A nanobody against a bacterial GAF domain-containing protein

The target was a GAF domain-containing protein from Gammaproteobacteria, possibly a single domain of the full protein.

Target sequence: MPFVNIKQSFSEWQERLNTLAEHSGLHSILIMESKPDTMEVVVANEQPIYHVGDCGPKSRQPGCHELYCERVVDTAQPVFIPDASIDDEWKGNEDYVKFNLGVYLGFPLVNQGVVVGTICALNDKTFDFNEGSPSVCSELVQLKTDIELAF

Starting nanobody sequence: QVQLQESGGGLVQPGGSLRLSCAASGFPLLVYAMSWVRQAPGEGREWVSAINYDESETYYADSVKGRFTIARDNVKNTLYLLMDSLKSDDTAVYYCARLNGGDVLRDDKAIWGQGTQVTVSS

A model of the two together, with the target as the first chain:
Amino acid sequence: MPFVNIKQSFSEWQERLNTLAEHSGLHSILIMESKPDTMEVVVANEQPIYHVGDCGPKSRQPGCHELYCERVVDTAQPVFIPDASIDDEWKGNEDYVKFNLGVYLGFPLVNQGVVVGTICALNDKTFDFNEGSPSVCSELVQLKTDIELAF
Amino acid sequence: QVQLQESGGGLVQPGGSLRLSCAASGFPLLVYAMSWVRQAPGEGREWVSAINYDESETYYADSVKGRFTIARDNVKNTLYLLMDSLKSDDTAVYYCARLNGGDVLRDDKAIWGQGTQVTVSS
Repeated sequence: MPFVNIKQSFSEWQERLNTLAEHSGLHSILIMESKPDTMEVVVANEQPIYHVGDCGPKSRQPGCHELYCERVVDTAQPVFIPDASIDDEWKGNEDYVKFNLGVYLGFPLVNQGVVVGTICALNDKTFDFNEGSPSVCSELVQLKTDIELAF
Repeated sequence: QVQLQESGGGLVQPGGSLRLSCAASGFPLLVYAMSWVRQAPGEGREWVSAINYDESETYYADSVKGRFTIARDNVKNTLYLLMDSLKSDDTAVYYCARLNGGDVLRDDKAIWGQGTQVTVSS
């Protein structure tokens, strides 16, 4: 199972996510597992919204209540949403409506050619993922690589 | 707020070299496939080169293979086209484009820069 090693090393992964969130100012950085009917939090930085084991149901109805990370899994492509409040597609999204998390950047996690989850960031304020040296976007891609190697 | 700004064009003799730059703002460059497209006077747009996001795979039109190199610098959020062994046939306005998927020339959601002129003449 692809996430067994990640779960066994939870503290090390959480520390990496905490460090990136603290230095960048991002609200949430999550490692998510894609299950048949849900997206589940496997690792999260410390913040008040998302906790390990939290599950979000996947959309079964076309065009209703699609999760940000659900789009990443379904398309197998990165998803970047700079501001859900001005995006007709995303302004009804539950994470934005409930928690004001209108900024999203997510990357697929691939095991043996199959998307099994996501590494993603969410923010409640506009955020420049190009900031830093290395940039926050580059650090997320490095996390994607390292997670995929740990499968 | 999403912008692409090309620079580095100019007048060069045949056999010469140029490096074009495309500065991206408002989005992280590395999460998108990127392309160079050119348009010679009186002609349609011609795809030149592309670079994929996840594997850094690069693709080239046959007319430029071995002479042009696409590259990107994720720290500077900048795409490059290194052009060597330039020919008069390379004279065109060069555009960078952010792809939404598929063929850049058919991508209604592609984002384009304003272009930079390259002129190869003796």

The site on the target comprised strand residues F80, L105, F107 and P108, helix residues C137, S138, V141 and K144, and loop residues A76, Q77, P78, F129 and N130. Numbering runs sequentially along each chain and follows no antibody scheme. All structures and binding effects described here were computed, not measured.

(1) The first variant carried Y32S, in the binder's CDR1 loop. The starting design could not be placed reliably on the target, so Y32 had no assignable partners. The mutation was predicted to hurt binding. The variant's placement was uncertain too, leaving no contacts to explain the loss, and the start remained the running best.

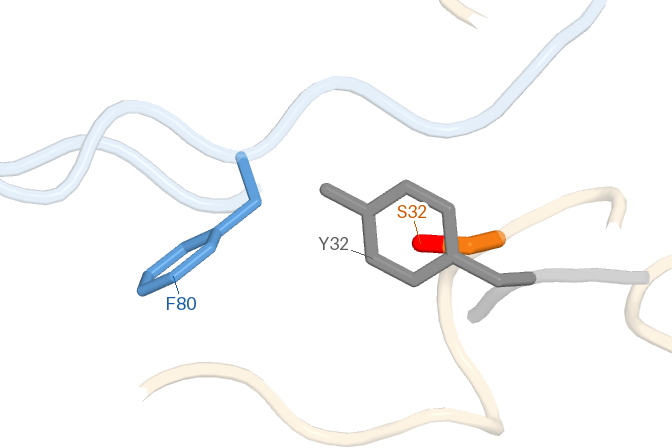
Binder mutation Y32S near target F80, with the old side chain gray, the new one orange and the target blue. Each close-up shows one of several predicted models, with close polar atoms joined by dashes; the text follows the consensus of the predictions, so the two can differ.

(2) L30V shortened a CDR1 side chain whose partners were likewise unknown. With this mutation, predicted affinity rose, and the variant became the running best. A well-defined complex emerged, with binder V30 against target F107 and V141. The compact, branched valine probably fitted this nonpolar patch between strand and helix better than leucine.

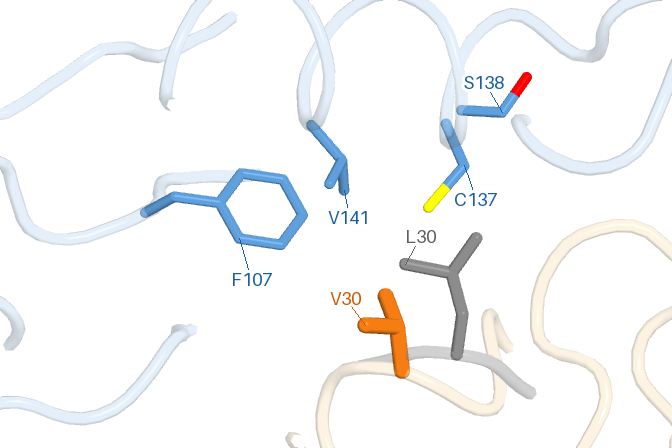
Binder mutation L30V with target F107, C137, S138 and V141.

(3) F27Q replaced a CDR1 phenylalanine that lay against target F80 and made a backbone hydrogen bond to target N130. The computed result was much poorer binding, and no dependable arrangement of the complex remained. A flexible, polar amide was presumably a poor substitute for a ring beside an aromatic surface.

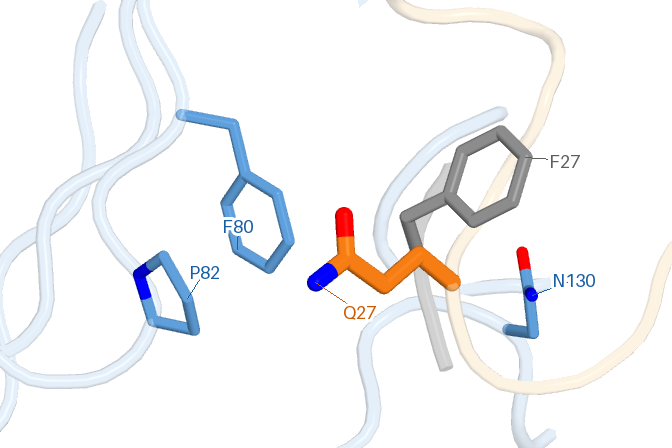
Binder mutation F27Q with target F80, P82 and N130.

(4) P28M altered the next CDR1 residue, a proline nestled against target F80, L105 and C137. Introducing it gave far looser binding in the model, and the binder lost its defined position. Proline restrains the backbone while offering a compact nonpolar surface, a combination the long, flexible methionine probably could not reproduce.

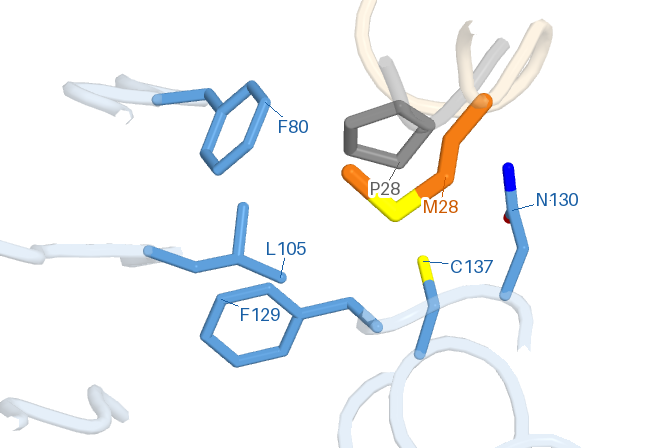
Binder mutation P28M with target F80, L105, F129, N130 and C137.

(5) V31F changed a CDR1 valine that contacted target P78, F80 and F107. The calculation suggested that it strongly disfavored complex formation, and yielded no trustworthy geometry. Although phenylalanine suits nonpolar neighbors chemically, its ring may have been too large for the space among them.

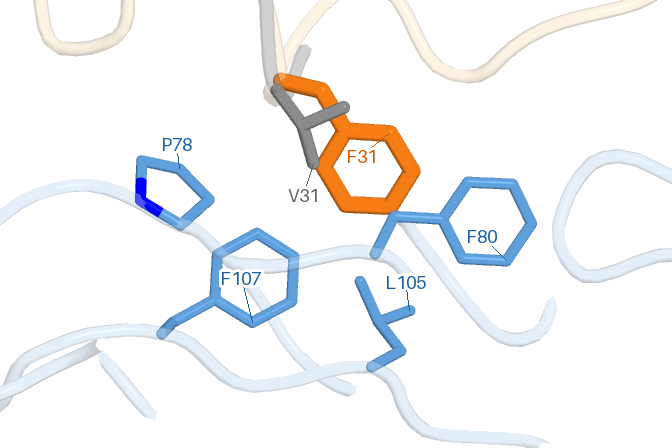
Binder mutation V31F with target P78, F80, L105 and F107.

(6) V31E + Y32F replaced the same valine together with binder Y32, which only grazed target F80. On this prediction, the pair made binding much weaker, and the complex became ill-defined. Burying a carboxylate among nonpolar residues was a plausible cost, but it could not be separated from the loss of the tyrosine hydroxyl.

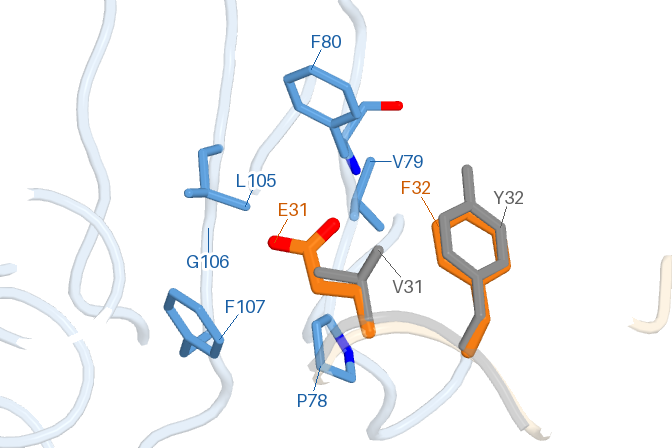
Binder mutations V31E + Y32F, laid onto the earlier design's pose, with target residues including P78, F80, L105 and F107.

(7) Y32D + Y53R exchanged two binder tyrosines, one at the edge of target F80 and the other, in CDR2, resting on target Q77 and P78. When evaluated, the pair greatly hurt predicted binding. No new contacts could be assigned. Charged groups may have served poorly in place of flat rings, though neither mutation could be blamed individually.

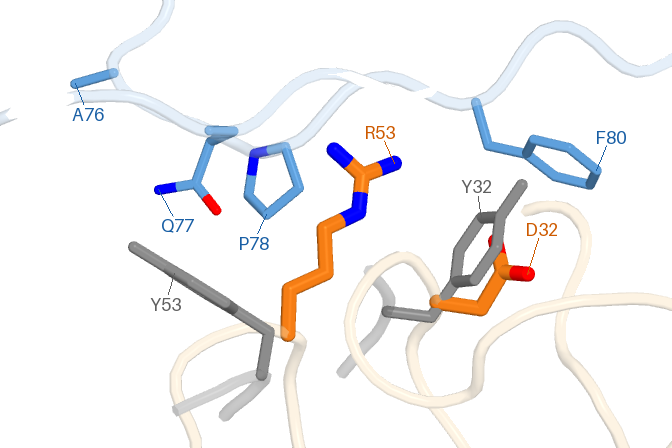
Binder mutations Y32D + Y53R with target A76, Q77, P78 and F80.

(8) V31Y put tyrosine in place of the binder valine that met target P78, F80 and F107. With it, modelled affinity fell sharply, and the binder had no settled placement. The agreement with V31F suggested that an aromatic ring crowded this position, with or without a hydroxyl.

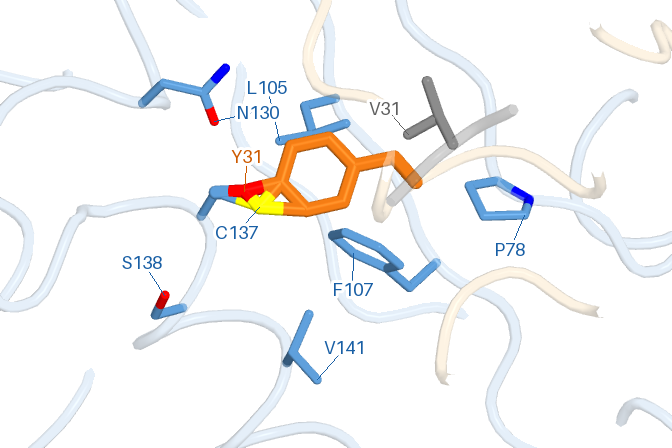
Binder mutation V31Y with target residues including P78, L105, F107 and V141.

(9) T58I + K109G changed one residue in CDR2 and one in CDR3, neither in sustained contact with the target. The net prediction was improved binding, and both mutations joined L30V in the running best. The new residues made no lasting contact either, so the interface did not explain the gain or show which mutation mattered.

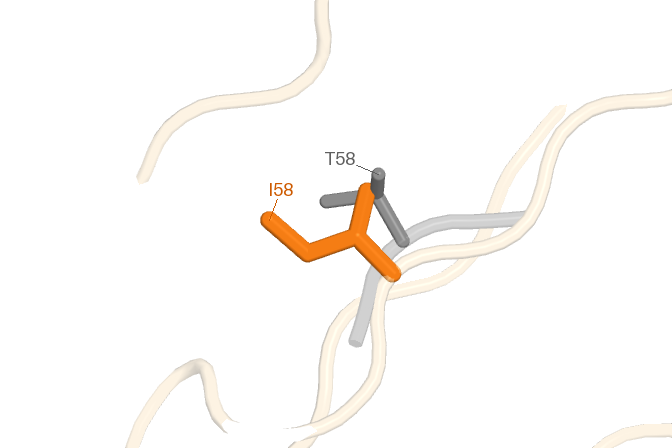
Binder mutation T58I, with no target residue close enough to be drawn.

(10) Y53W enlarged the CDR2 ring that lay on target Q77 and P78. Its introduction gave tighter computed binding, and it was carried forward. Binder W53 kept both contacts and also reached target P108. Aromatic faces pack well on proline rings, and the broader indole probably helped by spanning the two prolines.

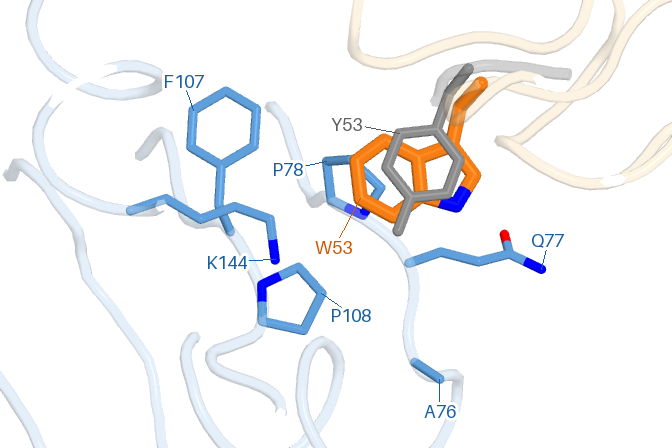
Binder mutation Y53W with target A76, Q77, P78, F107, P108 and K144.

(11) N52S altered the adjacent CDR2 residue, which had no consistent partner on the target. In the model, it left complex formation essentially unaffected, and the running best kept N52. Serine also made no regular contact, which fitted a neutral exchange of small polar residues outside the contact surface.

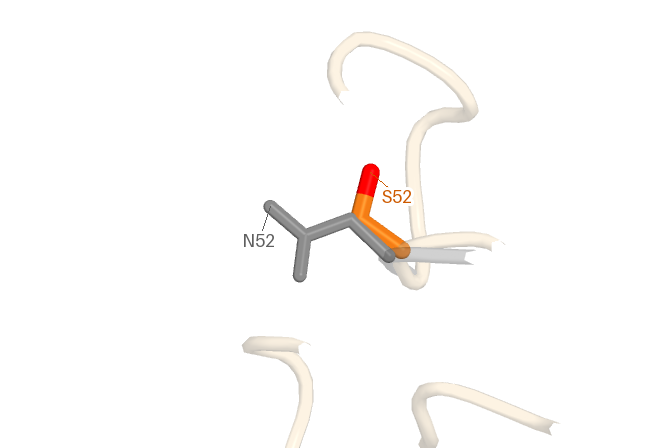
Binder mutation N52S, with no target residue near enough to show.

(12) W53L put an aliphatic side chain where the binder's indole had covered target Q77, P78 and P108. By this prediction, binding became far weaker, and the binder could no longer be positioned with confidence. Hydrophobicity alone seemed insufficient here, since leucine lacks the reach and flat face of tryptophan.

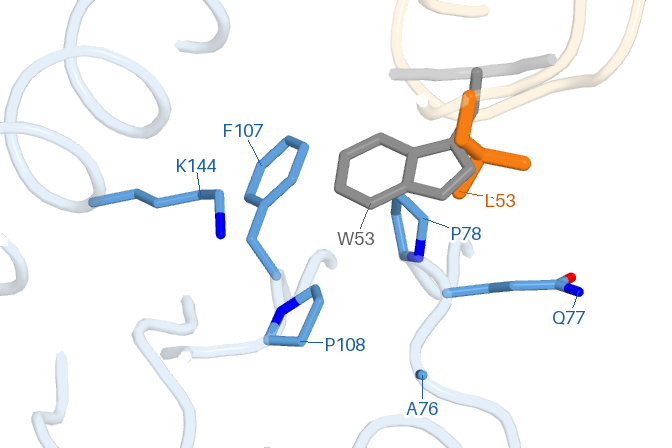
Binder mutation W53L, laid onto the earlier design's pose, with target residues including Q77, P78 and P108.

(13) F27T changed the CDR1 phenylalanine, whose one persistent contact in the running best was now its backbone hydrogen bond to target N130. The mutation was predicted to hurt binding severely. Yet T27 kept that bond, while binder V30 gained contact with target C137 and binder V31 with target F107. These contacts did not account for the loss, although the parallel with F27Q suggested that the ring itself mattered, perhaps in shaping the loop.

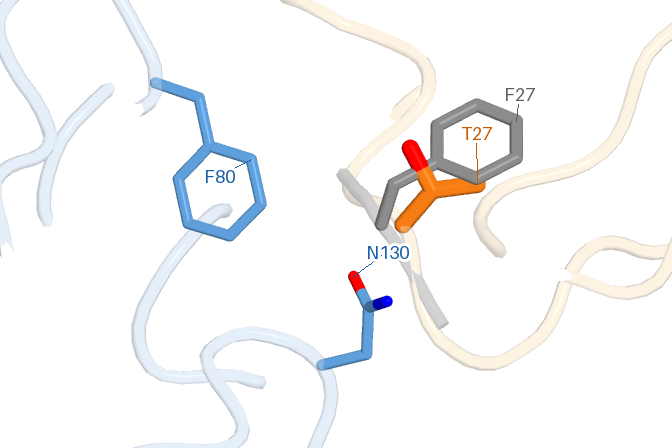
Binder mutation F27T with target F80 and N130.

(14) W53Q substituted an amide for the binder ring lying across target Q77, P78 and P108. With this change, expected affinity fell. Q53 formed a hydrogen bond to target Q77, but the ring's packing disappeared, as did the contact of binder V30 with target V141 and the backbone hydrogen bond from binder G102 to Q77. The new bond apparently compensated only in part.

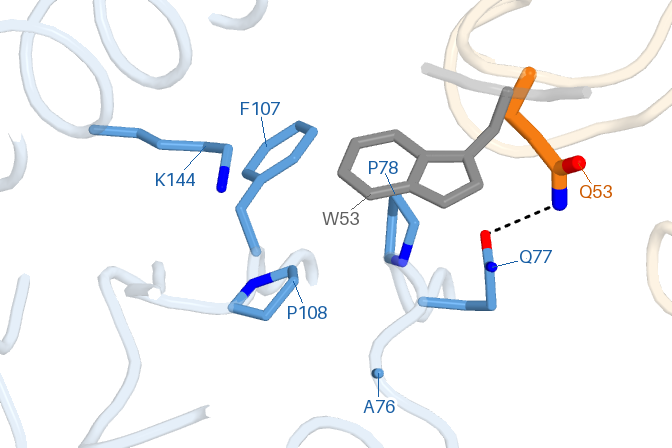
Binder mutation W53Q with target A76, Q77, P78, F107, P108 and K144.

(15) L99Q + R106S replaced two CDR3 residues that did not regularly touch the target. The computed outcome was poorer binding. Neither replacement gained a partner, and binder G102 lost its backbone hydrogen bond to target Q77. One or both mutations may have shifted CDR3 and so disturbed the interface indirectly.

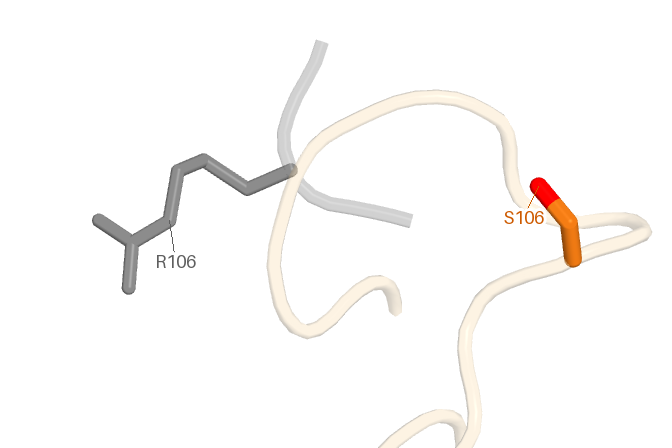
Binder mutation R106S, with the old binder laid onto the new pose and no target residue close enough to be drawn.

(16) Y32L exchanged the CDR1 tyrosine that lightly brushed target F80. Introducing it led to much looser predicted binding, with no reliable model of the complex. So slight a contact hardly explained so large an effect. Taken with Y32S, the result suggested that tyrosine helped support the loop's conformation.

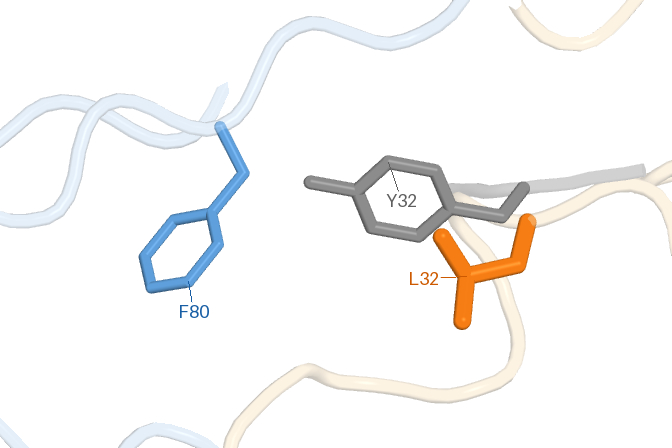
Binder mutation Y32L with target F80.

(17) P28H replaced the CDR1 proline seated against target F80, L105 and C137. According to the model, it heavily disfavored complex formation, and the binder's placement became uncertain. Like methionine, histidine added bulk and removed a backbone restraint, which pointed to a preference for proline's size or rigidity.

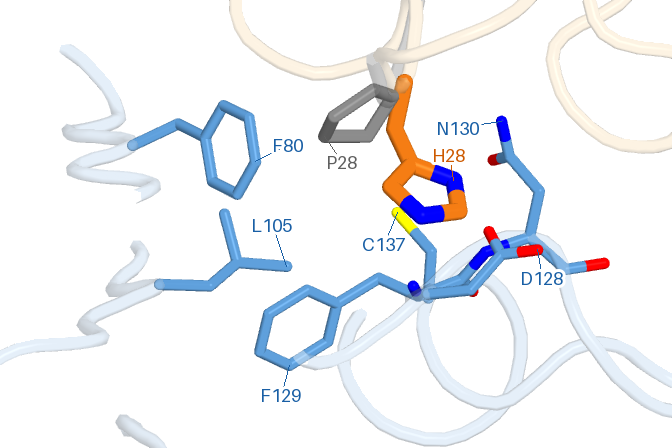
Binder mutation P28H, laid onto the earlier design's pose, with target residues including F80, L105 and C137.

(18) V31A trimmed the CDR1 valine, which at this stage rested against target P78 and F80. On this prediction, the mutation made binding stronger, and it entered the running best. A31 only skimmed target P78, F80 and L105, but binder V30 gained contact with target C137, and binder Y32 now packed against F80. The smaller residue probably let its neighbors settle closer, consistent with the crowding inferred for phenylalanine and tyrosine.

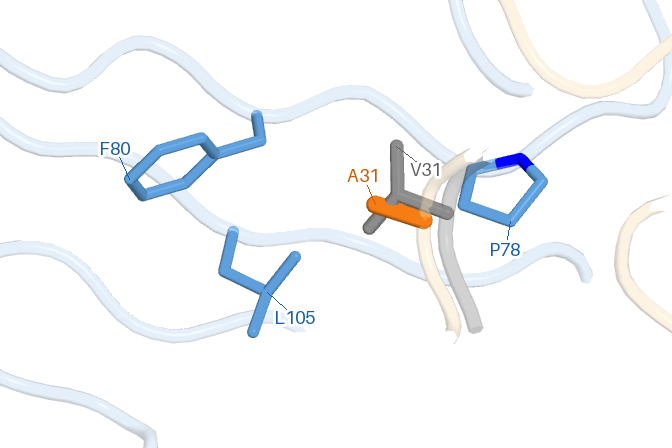
Binder mutation V31A with target P78, F80 and L105.

The best design overall carried L30V + V31A + Y53W + T58I + K109G. It was predicted to bind far better than the start, through a confidently modelled interface.

Final sequence: QVQLQESGGGLVQPGGSLRLSCAASGFPLVAYAMSWVRQAPGEGREWVSAINWDESEIYYADSVKGRFTIARDNVKNTLYLLMDSLKSDDTAVYYCARLNGGDVLRDDGAIWGQGTQVTVSS

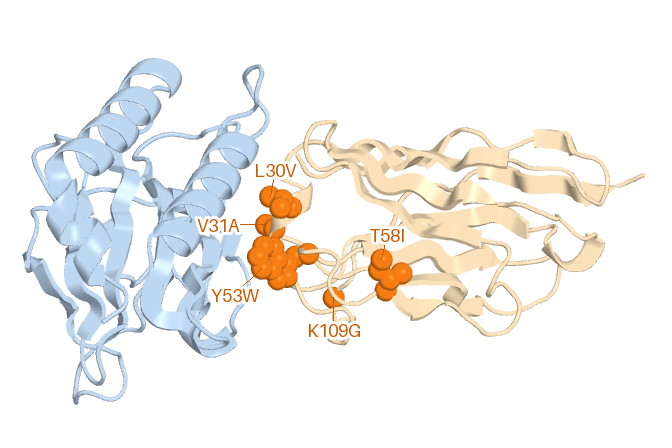
The whole final complex, with the target pale blue, the binder pale orange and side chains that differ from the start as orange spheres.

For this target, the predictions favored a closely fitted, largely nonpolar CDR1. Binder F27 and Y32 set aromatic rings against target F80, with F27 adding a backbone hydrogen bond to target N130. The rigid P28 of the binder met target F80, L105 and C137, and its compact V30 met target F107, C137 and V141. Binder position 31 did best with the small alanine. In CDR2, position 53 favored a broad aromatic ring, and tryptophan ultimately covered target P78, F107, P108 and K144. CDR3 contributed backbone hydrogen bonds from G102 and D103 to target Q77.

The predictions argued against aromatic bulk at binder position 31, and possibly against charge there. They also disfavored replacing P28 or placing nonaromatic residues at 27, 32 or 53. Residues without direct contacts called for care as well, since T58I + K109G improved predicted binding whereas L99Q + R106S weakened it.